The target is a DUF4890 domain-containing protein from Flavobacteriaceae.

Target sequence: MKKTISLIAFLVVTITSFAQSKSNWNEGRFERSKVYAEMAAKEFNLTKAQQEELYEMKVQHYEDQYEATQKFNKGEITKEEKKESNKKFGRYFNKLTGKNYKELKPFYDKVNKELAKLK

Starting minibinder sequence: LKEIIEALKNRVQNLWWQLADMEFVATVKEEDNGDEDEELTEKLEKEMDRLQAEKKTLEEEAEILEAMLEAIEANQ

Predicted structure:
Amino acid sequence: MKKTISLIAFLVVTITSFAQSKSNWNEGRFERSKVYAEMAAKEFNLTKAQQEELYEMKVQHYEDQYEATQKFNKGEITKEEKKESNKKFGRYFNKLTGKNYKELKPFYDKVNKELAKLK
Amino acid sequence: LKEIIEALKNRVQNLWWQLADMEFVATVKEEDNGDEDEELTEKLEKEMDRLQAEKKTLEEEAEILEAMLEAIEANQ
Repeated sequence: MKKTISLIAFLVVTITSFAQSKSNWNEGRFERSKVYAEMAAKEFNLTKAQQEELYEMKVQHYEDQYEATQKFNKGEITKEEKKESNKKFGRYFNKLTGKNYKELKPFYDKVNKELAKLK
Repeated sequence: LKEIIEALKNRVQNLWWQLADMEFVATVKEEDNGDEDEELTEKLEKEMDRLQAEKKTLEEEAEILEAMLEAIEANQ
């Protein structure tokens, strides 16, 4: 009886913790980063290693944006400081592709259109 | 009621992703092009403002519905 009660309490705690993990901004970043990396690899003829690196960098970029947005909303950082993760990824992507904004704009338009279709 | 709350949260999350992608592009445009193509900059900012307002409205609705759900469950 006591062991059964402890098991049920453990399961209830586990279920409660899962319910608070939400439908889950973290899950979205993986799918979106995969799409981003796949589309960039096709557009710019990236190697498989470059595609895998880009995937990881885009996941980190989304995480940094989320964290920066939370801090900005709390007044902990400025609007300019919030932009730093975007600048960091932008410089990385320019270097990866060897292209500037004007050359990348058609890709940004395409990829953002595809990402907007995701649920 | 739970299904409605979940749908609102999913829409808020999708708006967050869309805004994140648009903010990134606005930042890299600004860094590389400065004030070039001001019409595109204004169009981007206007759409981001619209989406941010929608997101805020849905967040507030979700908070209200969550409070109602807690009250209902506490009454059981």

All structures and binding outcomes here are computed predictions, not measurements.

Let's talk about E6K+Q13N+V28L+E36L. It is predicted to hurt binding, so the starting design remains the incumbent. On the binder's first helix, Leu28 reaches target Gly90 and Tyr101 as well as Tyr108. However, the shorter Asn13 loses the hydrogen bond to target Asn24's backbone, and Leu36, in the binder's loop, cannot keep glutamate's salt bridge to target Lys102. The pose shifts, and the losses may outweigh the added packing.

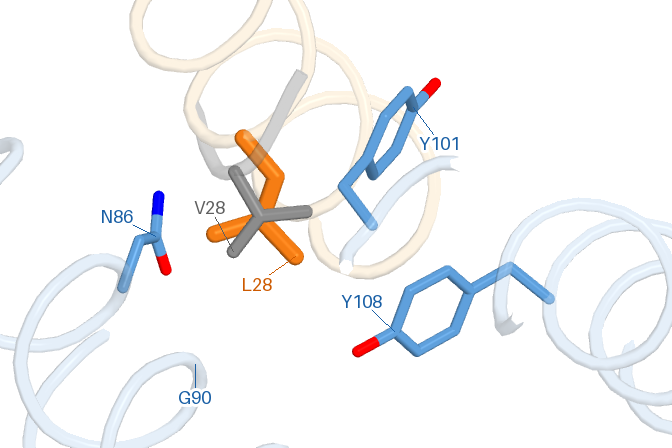
V28L is shown with target Gly90, Tyr101 and Tyr108, with the old side chain gray, the new one orange and target residues blue. Dashes in these pictures mark polar contacts in a single prediction; the text counts only contacts that most of the models share.

The F24Y+T27Y+K29W+E30Q variant is predicted to bind worse. Binder Tyr24 keeps phenylalanine's packing and adds a hydrogen bond to target Tyr108, but Tyr27 gives up threonine's bond to target Asn86. In a shifted pose, binder position 29 moves from target Tyr101 to Lys105, and neutral Gln30 drops the salt bridge to target Lys83. The added bulk may fit poorly here.

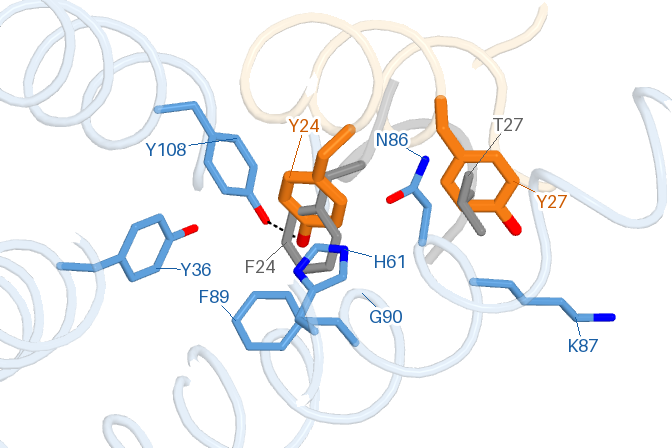
F24Y+T27Y is shown with target His61, Asn86, Lys87, Phe89 and Tyr108.

Modelled binding under K29A+E54M+E61Q is impaired. Binder Ala29 still touches target Tyr101, as lysine does, and positions 54 and 61 on the second helix have no lasting target contact before or after. The binder shifts, gaining a salt bridge from Asp21 to target Arg32 and losing Asp32's hydrogen bond to the target's Tyr101 backbone. These contacts do not clearly explain the decline.

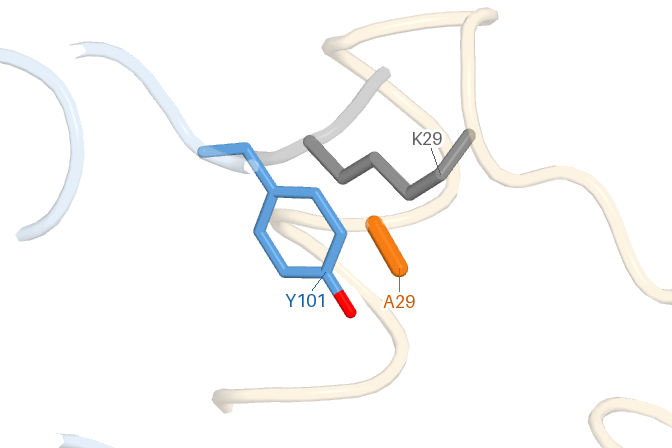
K29A is shown beside target Tyr101.

Against the target, the N10S+V25Q+L40E form is predicted to outperform the incumbent, and replaces it. Where binder Val25 only rests against target Tyr108, Gln25 also hydrogen-bonds to Tyr101, Asp109 and Asn112. Glu40, on the binder's second helix, keeps leucine's contact with target Lys105 and adds a hydrogen bond to Tyr101, while binder Ser10 has no steady partner. Polar side chains seem to suit this patch, though the pose also shifts and no swap is tested alone.

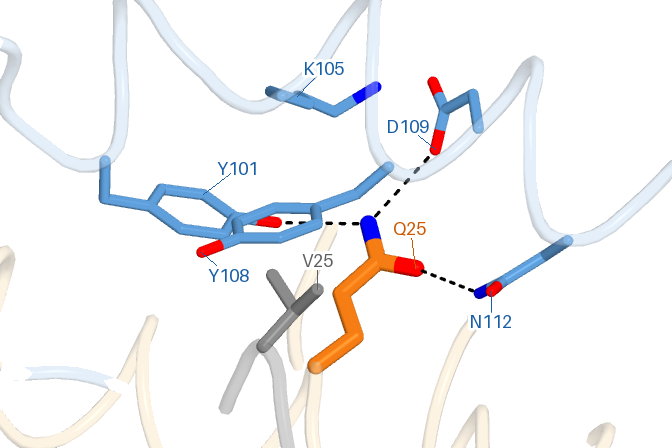
V25Q is shown with target Tyr101, Tyr108, Asp109 and Asn112.

Let's talk about W17F. It helps predicted binding and is carried forward. On the binder's first helix, Phe17 retains tryptophan's packing against target Gly28, Arg29, Arg32 and Tyr62, though not Trp25 in this model. Nearby, binder Asn14 gains a hydrogen bond to target Ala116's backbone. This lone swap earns the credit, perhaps because a smaller ring lets the helix settle more comfortably.

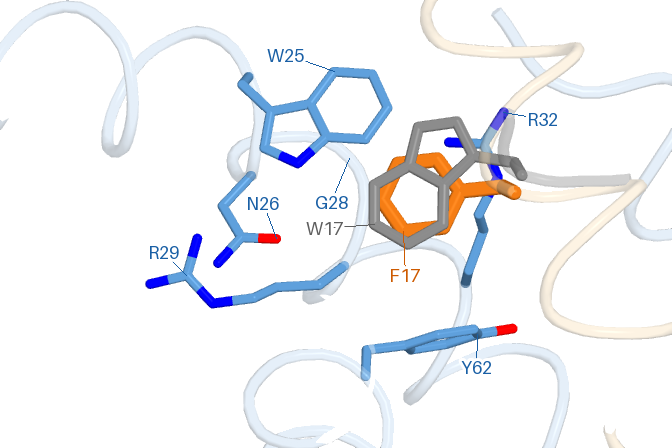
W17F is shown with target Trp25, Gly28, Arg29, Arg32 and Tyr62.

The E23I+F24V+T27M+E31D variant is expected to bind far worse. Binder Val24 lacks phenylalanine's reach to target Gly90 and Tyr108. Ile23 forfeits the salt bridge to target Lys82, and Met27 the hydrogen bond to target Asn86. Binder Asp31 still pairs with target Arg91 but leaves Lys87. Thinning both packing and polar contacts along one helical face probably explains the drop.

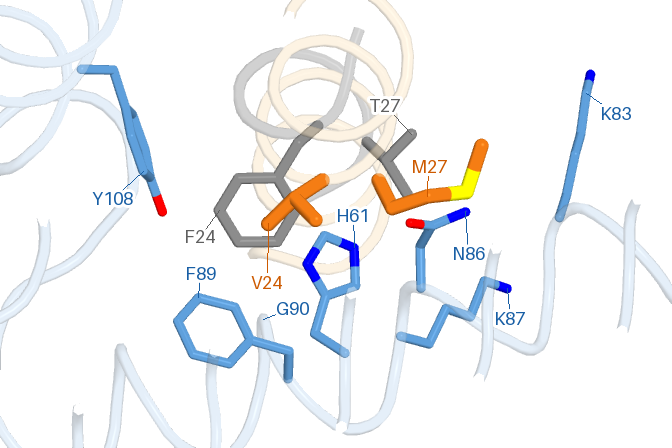
F24V+T27M is shown with target His61, Lys83, Asn86, Phe89 and Tyr108.

Computed binding under E6A+Q13T+D32Q+E70A is improved, and this candidate becomes the incumbent. Binder Gln32 keeps aspartate's hydrogen bonds to target Asn94 and the Tyr101 backbone. Thr13 trades glutamine's bonds to the target backbone at Asn24 and Trp25 for packing against Asn24. Binder Ala6 has no regular partner, and Ala70 only grazes target Phe10. Binder Thr27 and Asn33 pick up some packing, but the contacts single out no cause for the gain.

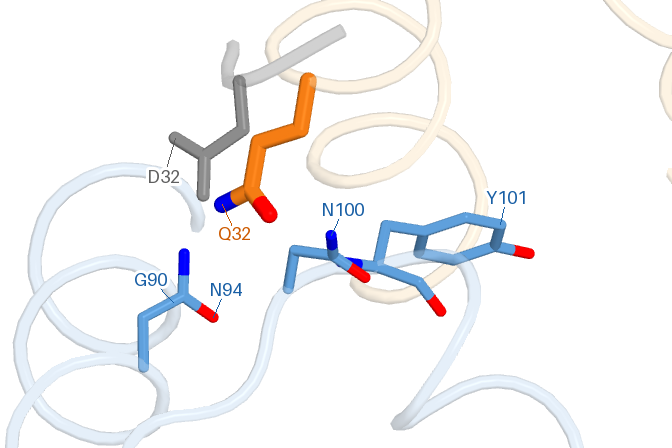
D32Q is shown with target Gly90, Asn94, Asn100 and Tyr101.

Against the target, the W16F+Q25V+N33L form performs worse than the incumbent in the prediction. Binder Val25 cannot make glutamine's hydrogen bonds to target Tyr101, Asp109 and Asn112. Phe16 exchanges target Gln65 for Thr69, and Leu33 adds contact with target Lys102. Binder Asn14 also loses its bonds to the target backbone. The result fits a preference for Gln25 without isolating it.

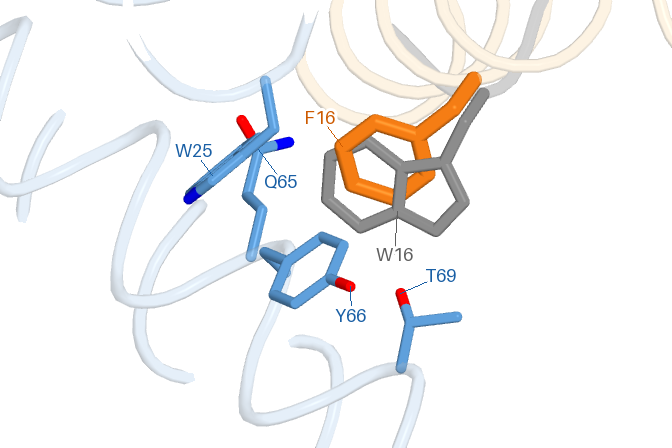
W16F is shown with target Trp25, Gln65, Tyr66 and Thr69, with the old binder laid onto the new pose.

Let's talk about E31K+E36V+E40M. It severely hurts predicted binding. Binder Lys31 puts a positive charge beside target Arg91, where glutamate forms a salt bridge. Val36 loses the bridge to target Lys102, and Met40 loses the hydrogen bond to target Tyr101 and only brushes Lys105. This basic stretch of the target appears to favor acidic partners.

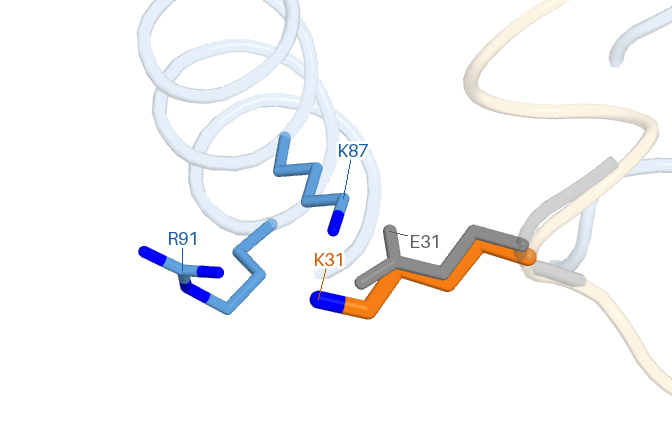
E31K is shown with target Lys87 and Arg91.

The F17V+Q25N+E66P variant is modelled as binding far worse. Without a ring, binder Val17 loses target Gly28 and Arg29. Asn25, a methylene shorter than glutamine, seems unable to reach its hydrogen-bond partners on the target. Binder Pro66 removes a hydrogen bond to target Ser17 and may distort the second helix. Any of these could contribute.

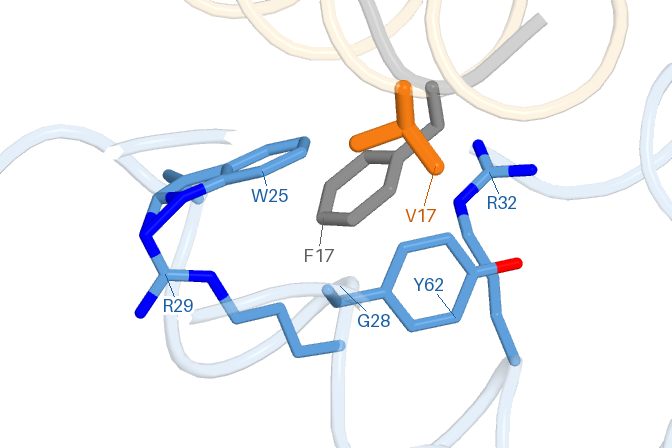
F17V is shown with target Trp25, Gly28, Arg29, Arg32 and Tyr62.

Predicted binding under F17H+A20M+E30W+E73G is impaired. Binder His17 gains a hydrogen bond to target Trp25's backbone but loses Tyr62, while Met20 adds packing against target Gln65. Trp30 abandons the salt bridge to target Lys83, and Gly73 replaces a glancing contact with target Val13 by a flexibility that helices tolerate poorly. Lost aromatic packing is one plausible cause.

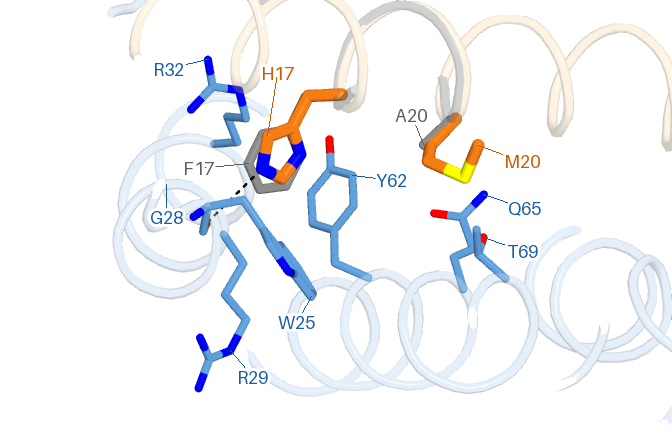
F17H+A20M is shown with target Trp25, Arg32, Tyr62 and Gln65.

Against the target, the Q18V+E23F+Q25R+E36N form is predicted to fare far worse than the incumbent. The candidate cannot be placed reliably, so its new contacts are unknown. The swaps replace binder Gln25, with its hydrogen bonds, along with the glutamine that rests on target Ala116 and the glutamates paired with target Lys82 and Lys102. Losing these together may leave too little to anchor it.

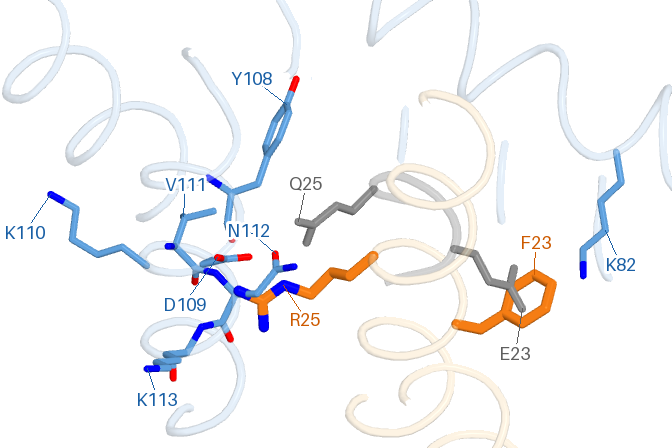
Q25R+E23F is laid onto the earlier design's pose, with target Lys82, Tyr108, Asp109 and Asn112.

Let's talk about F17Q. It hurts modelled binding. Binder Gln17 hydrogen-bonds to target Arg32 and the Trp25 backbone, but gives up packing against Gly28, Arg29 and Tyr62. Neighboring binder Trp16 also comes away from target Gln65 and Tyr66. As a single swap, this is good evidence that new hydrogen bonds here do not repay the loss of the ring.

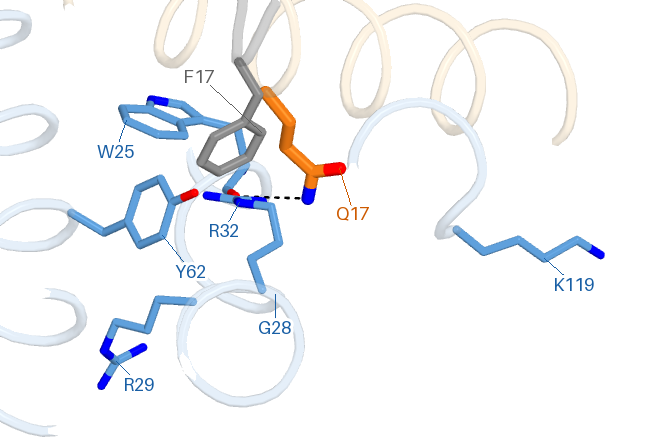
F17Q is shown with target Trp25, Gly28, Arg29, Arg32 and Tyr62.

The F24D+E31M+E40L variant is predicted to bind far worse. No dependable pose emerges, so only the old contacts offer clues. Binder Asp24 would put a small charged group where phenylalanine lies among target His61, Phe89 and Tyr108, probably at a cost in desolvation. Binder Met31 and Leu40 cannot supply the salt bridge to target Arg91 or the hydrogen bond to target Tyr101.

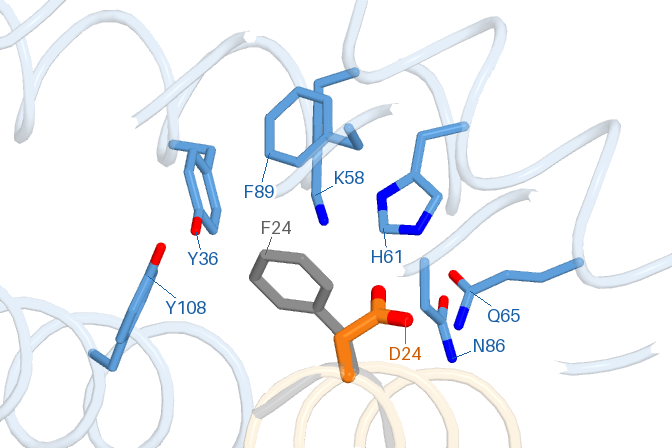
F24D is laid onto the earlier design's pose, with target His61, Asn86, Phe89 and Tyr108.

Computed binding under F24H+E30D+N33T+E66A is roughly preserved, and the incumbent stays. Binder His24 keeps phenylalanine's partners except target Gly90, and Thr33 still meets target Tyr101. Asp30 loses the salt bridge to target Lys83, while Ala66 trades a hydrogen bond to target Ser17 for packing against Val13. A flat ring may be enough at position 24, and the lost polar contacts look dispensable, unless opposing effects cancel.

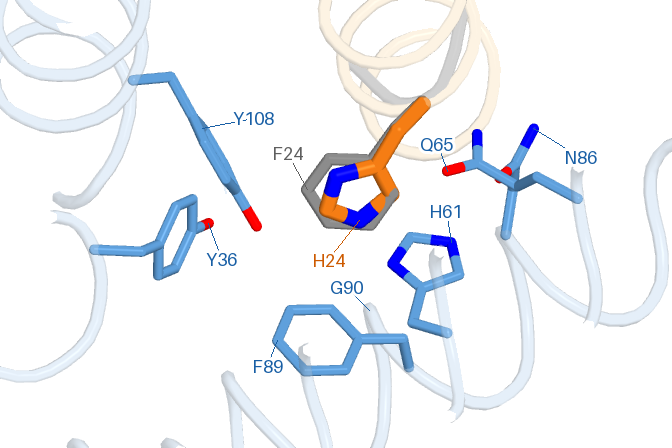
F24H is shown with target His61, Asn86, Phe89, Gly90 and Tyr108.

Against the target, the S10N+F17W+K29A+A74E form is expected to perform far worse than the incumbent. Binder Trp17 and Ala29 keep their predecessors' partners, and Asn10 remains peripheral. Binder Glu74 loses alanine's contact with target Ser6, Thr13 leaves target Asn24, and Asn14 loses its bonds to the target backbone at Ala116 and Leu118. This agrees with the earlier preference for phenylalanine at 17, though tryptophan need not account for the whole drop.

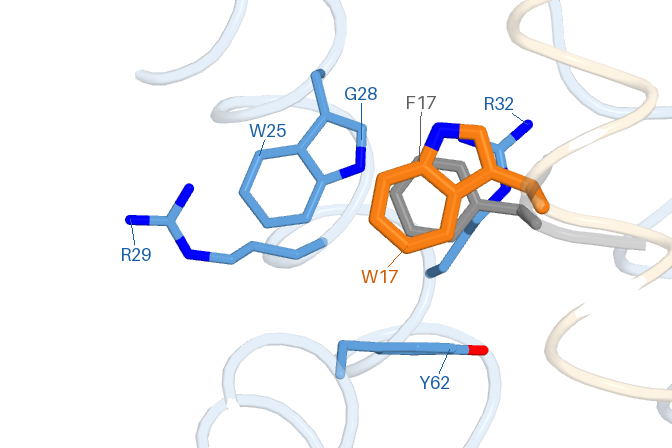
F17W is shown with target Trp25, Gly28, Arg29, Arg32 and Tyr62.

The best design is the remaining incumbent, carrying E6A+N10S+Q13T+W17F+V25Q+D32Q+L40E+E70A. It is predicted to bind far better than the start, with a confidently modelled interface.

Final sequence: LKEIIAALKSRVTNLWFQLADMEFQATVKEEQNGDEDEEETEKLEKEMDRLQAEKKTLEEEAEILEAMLAAIEANQ

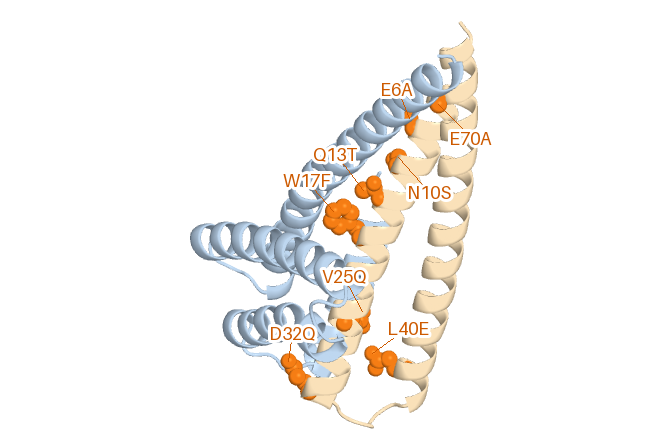
The whole final complex is shown with the target pale blue, the binder pale orange and side chains that differ from the start as orange spheres.

The predictions favor a binder whose first helix combines aromatic packing with polar contacts. The firmest evidence is at binder position 17, facing target Gly28, Arg29, Arg32 and Tyr62, where phenylalanine beats both tryptophan and glutamine in single swaps. The remaining preferences are inferred from grouped swaps. Position 24 appears to suit phenylalanine or histidine against target His61, Phe89 and Tyr108. Position 25 favors glutamine, long enough to hydrogen-bond to target Tyr101, Asp109 and Asn112.

Around these, the favored design keeps Trp16 against target Gln65 and Tyr66, Thr27 bonded to target Asn86, and Gln32 and Glu40 bonded to target Tyr101. Binder glutamates at 23, 31 and 36 pair with target Lys82, Arg91 and Lys102, whereas Glu30 seems more negotiable. The predictions argue against removing the rings at 17 and 24, shortening Gln25, placing a positive charge beside target Arg91, or trading several of the glutamates at 23, 31, 36 and 40 for hydrophobic side chains.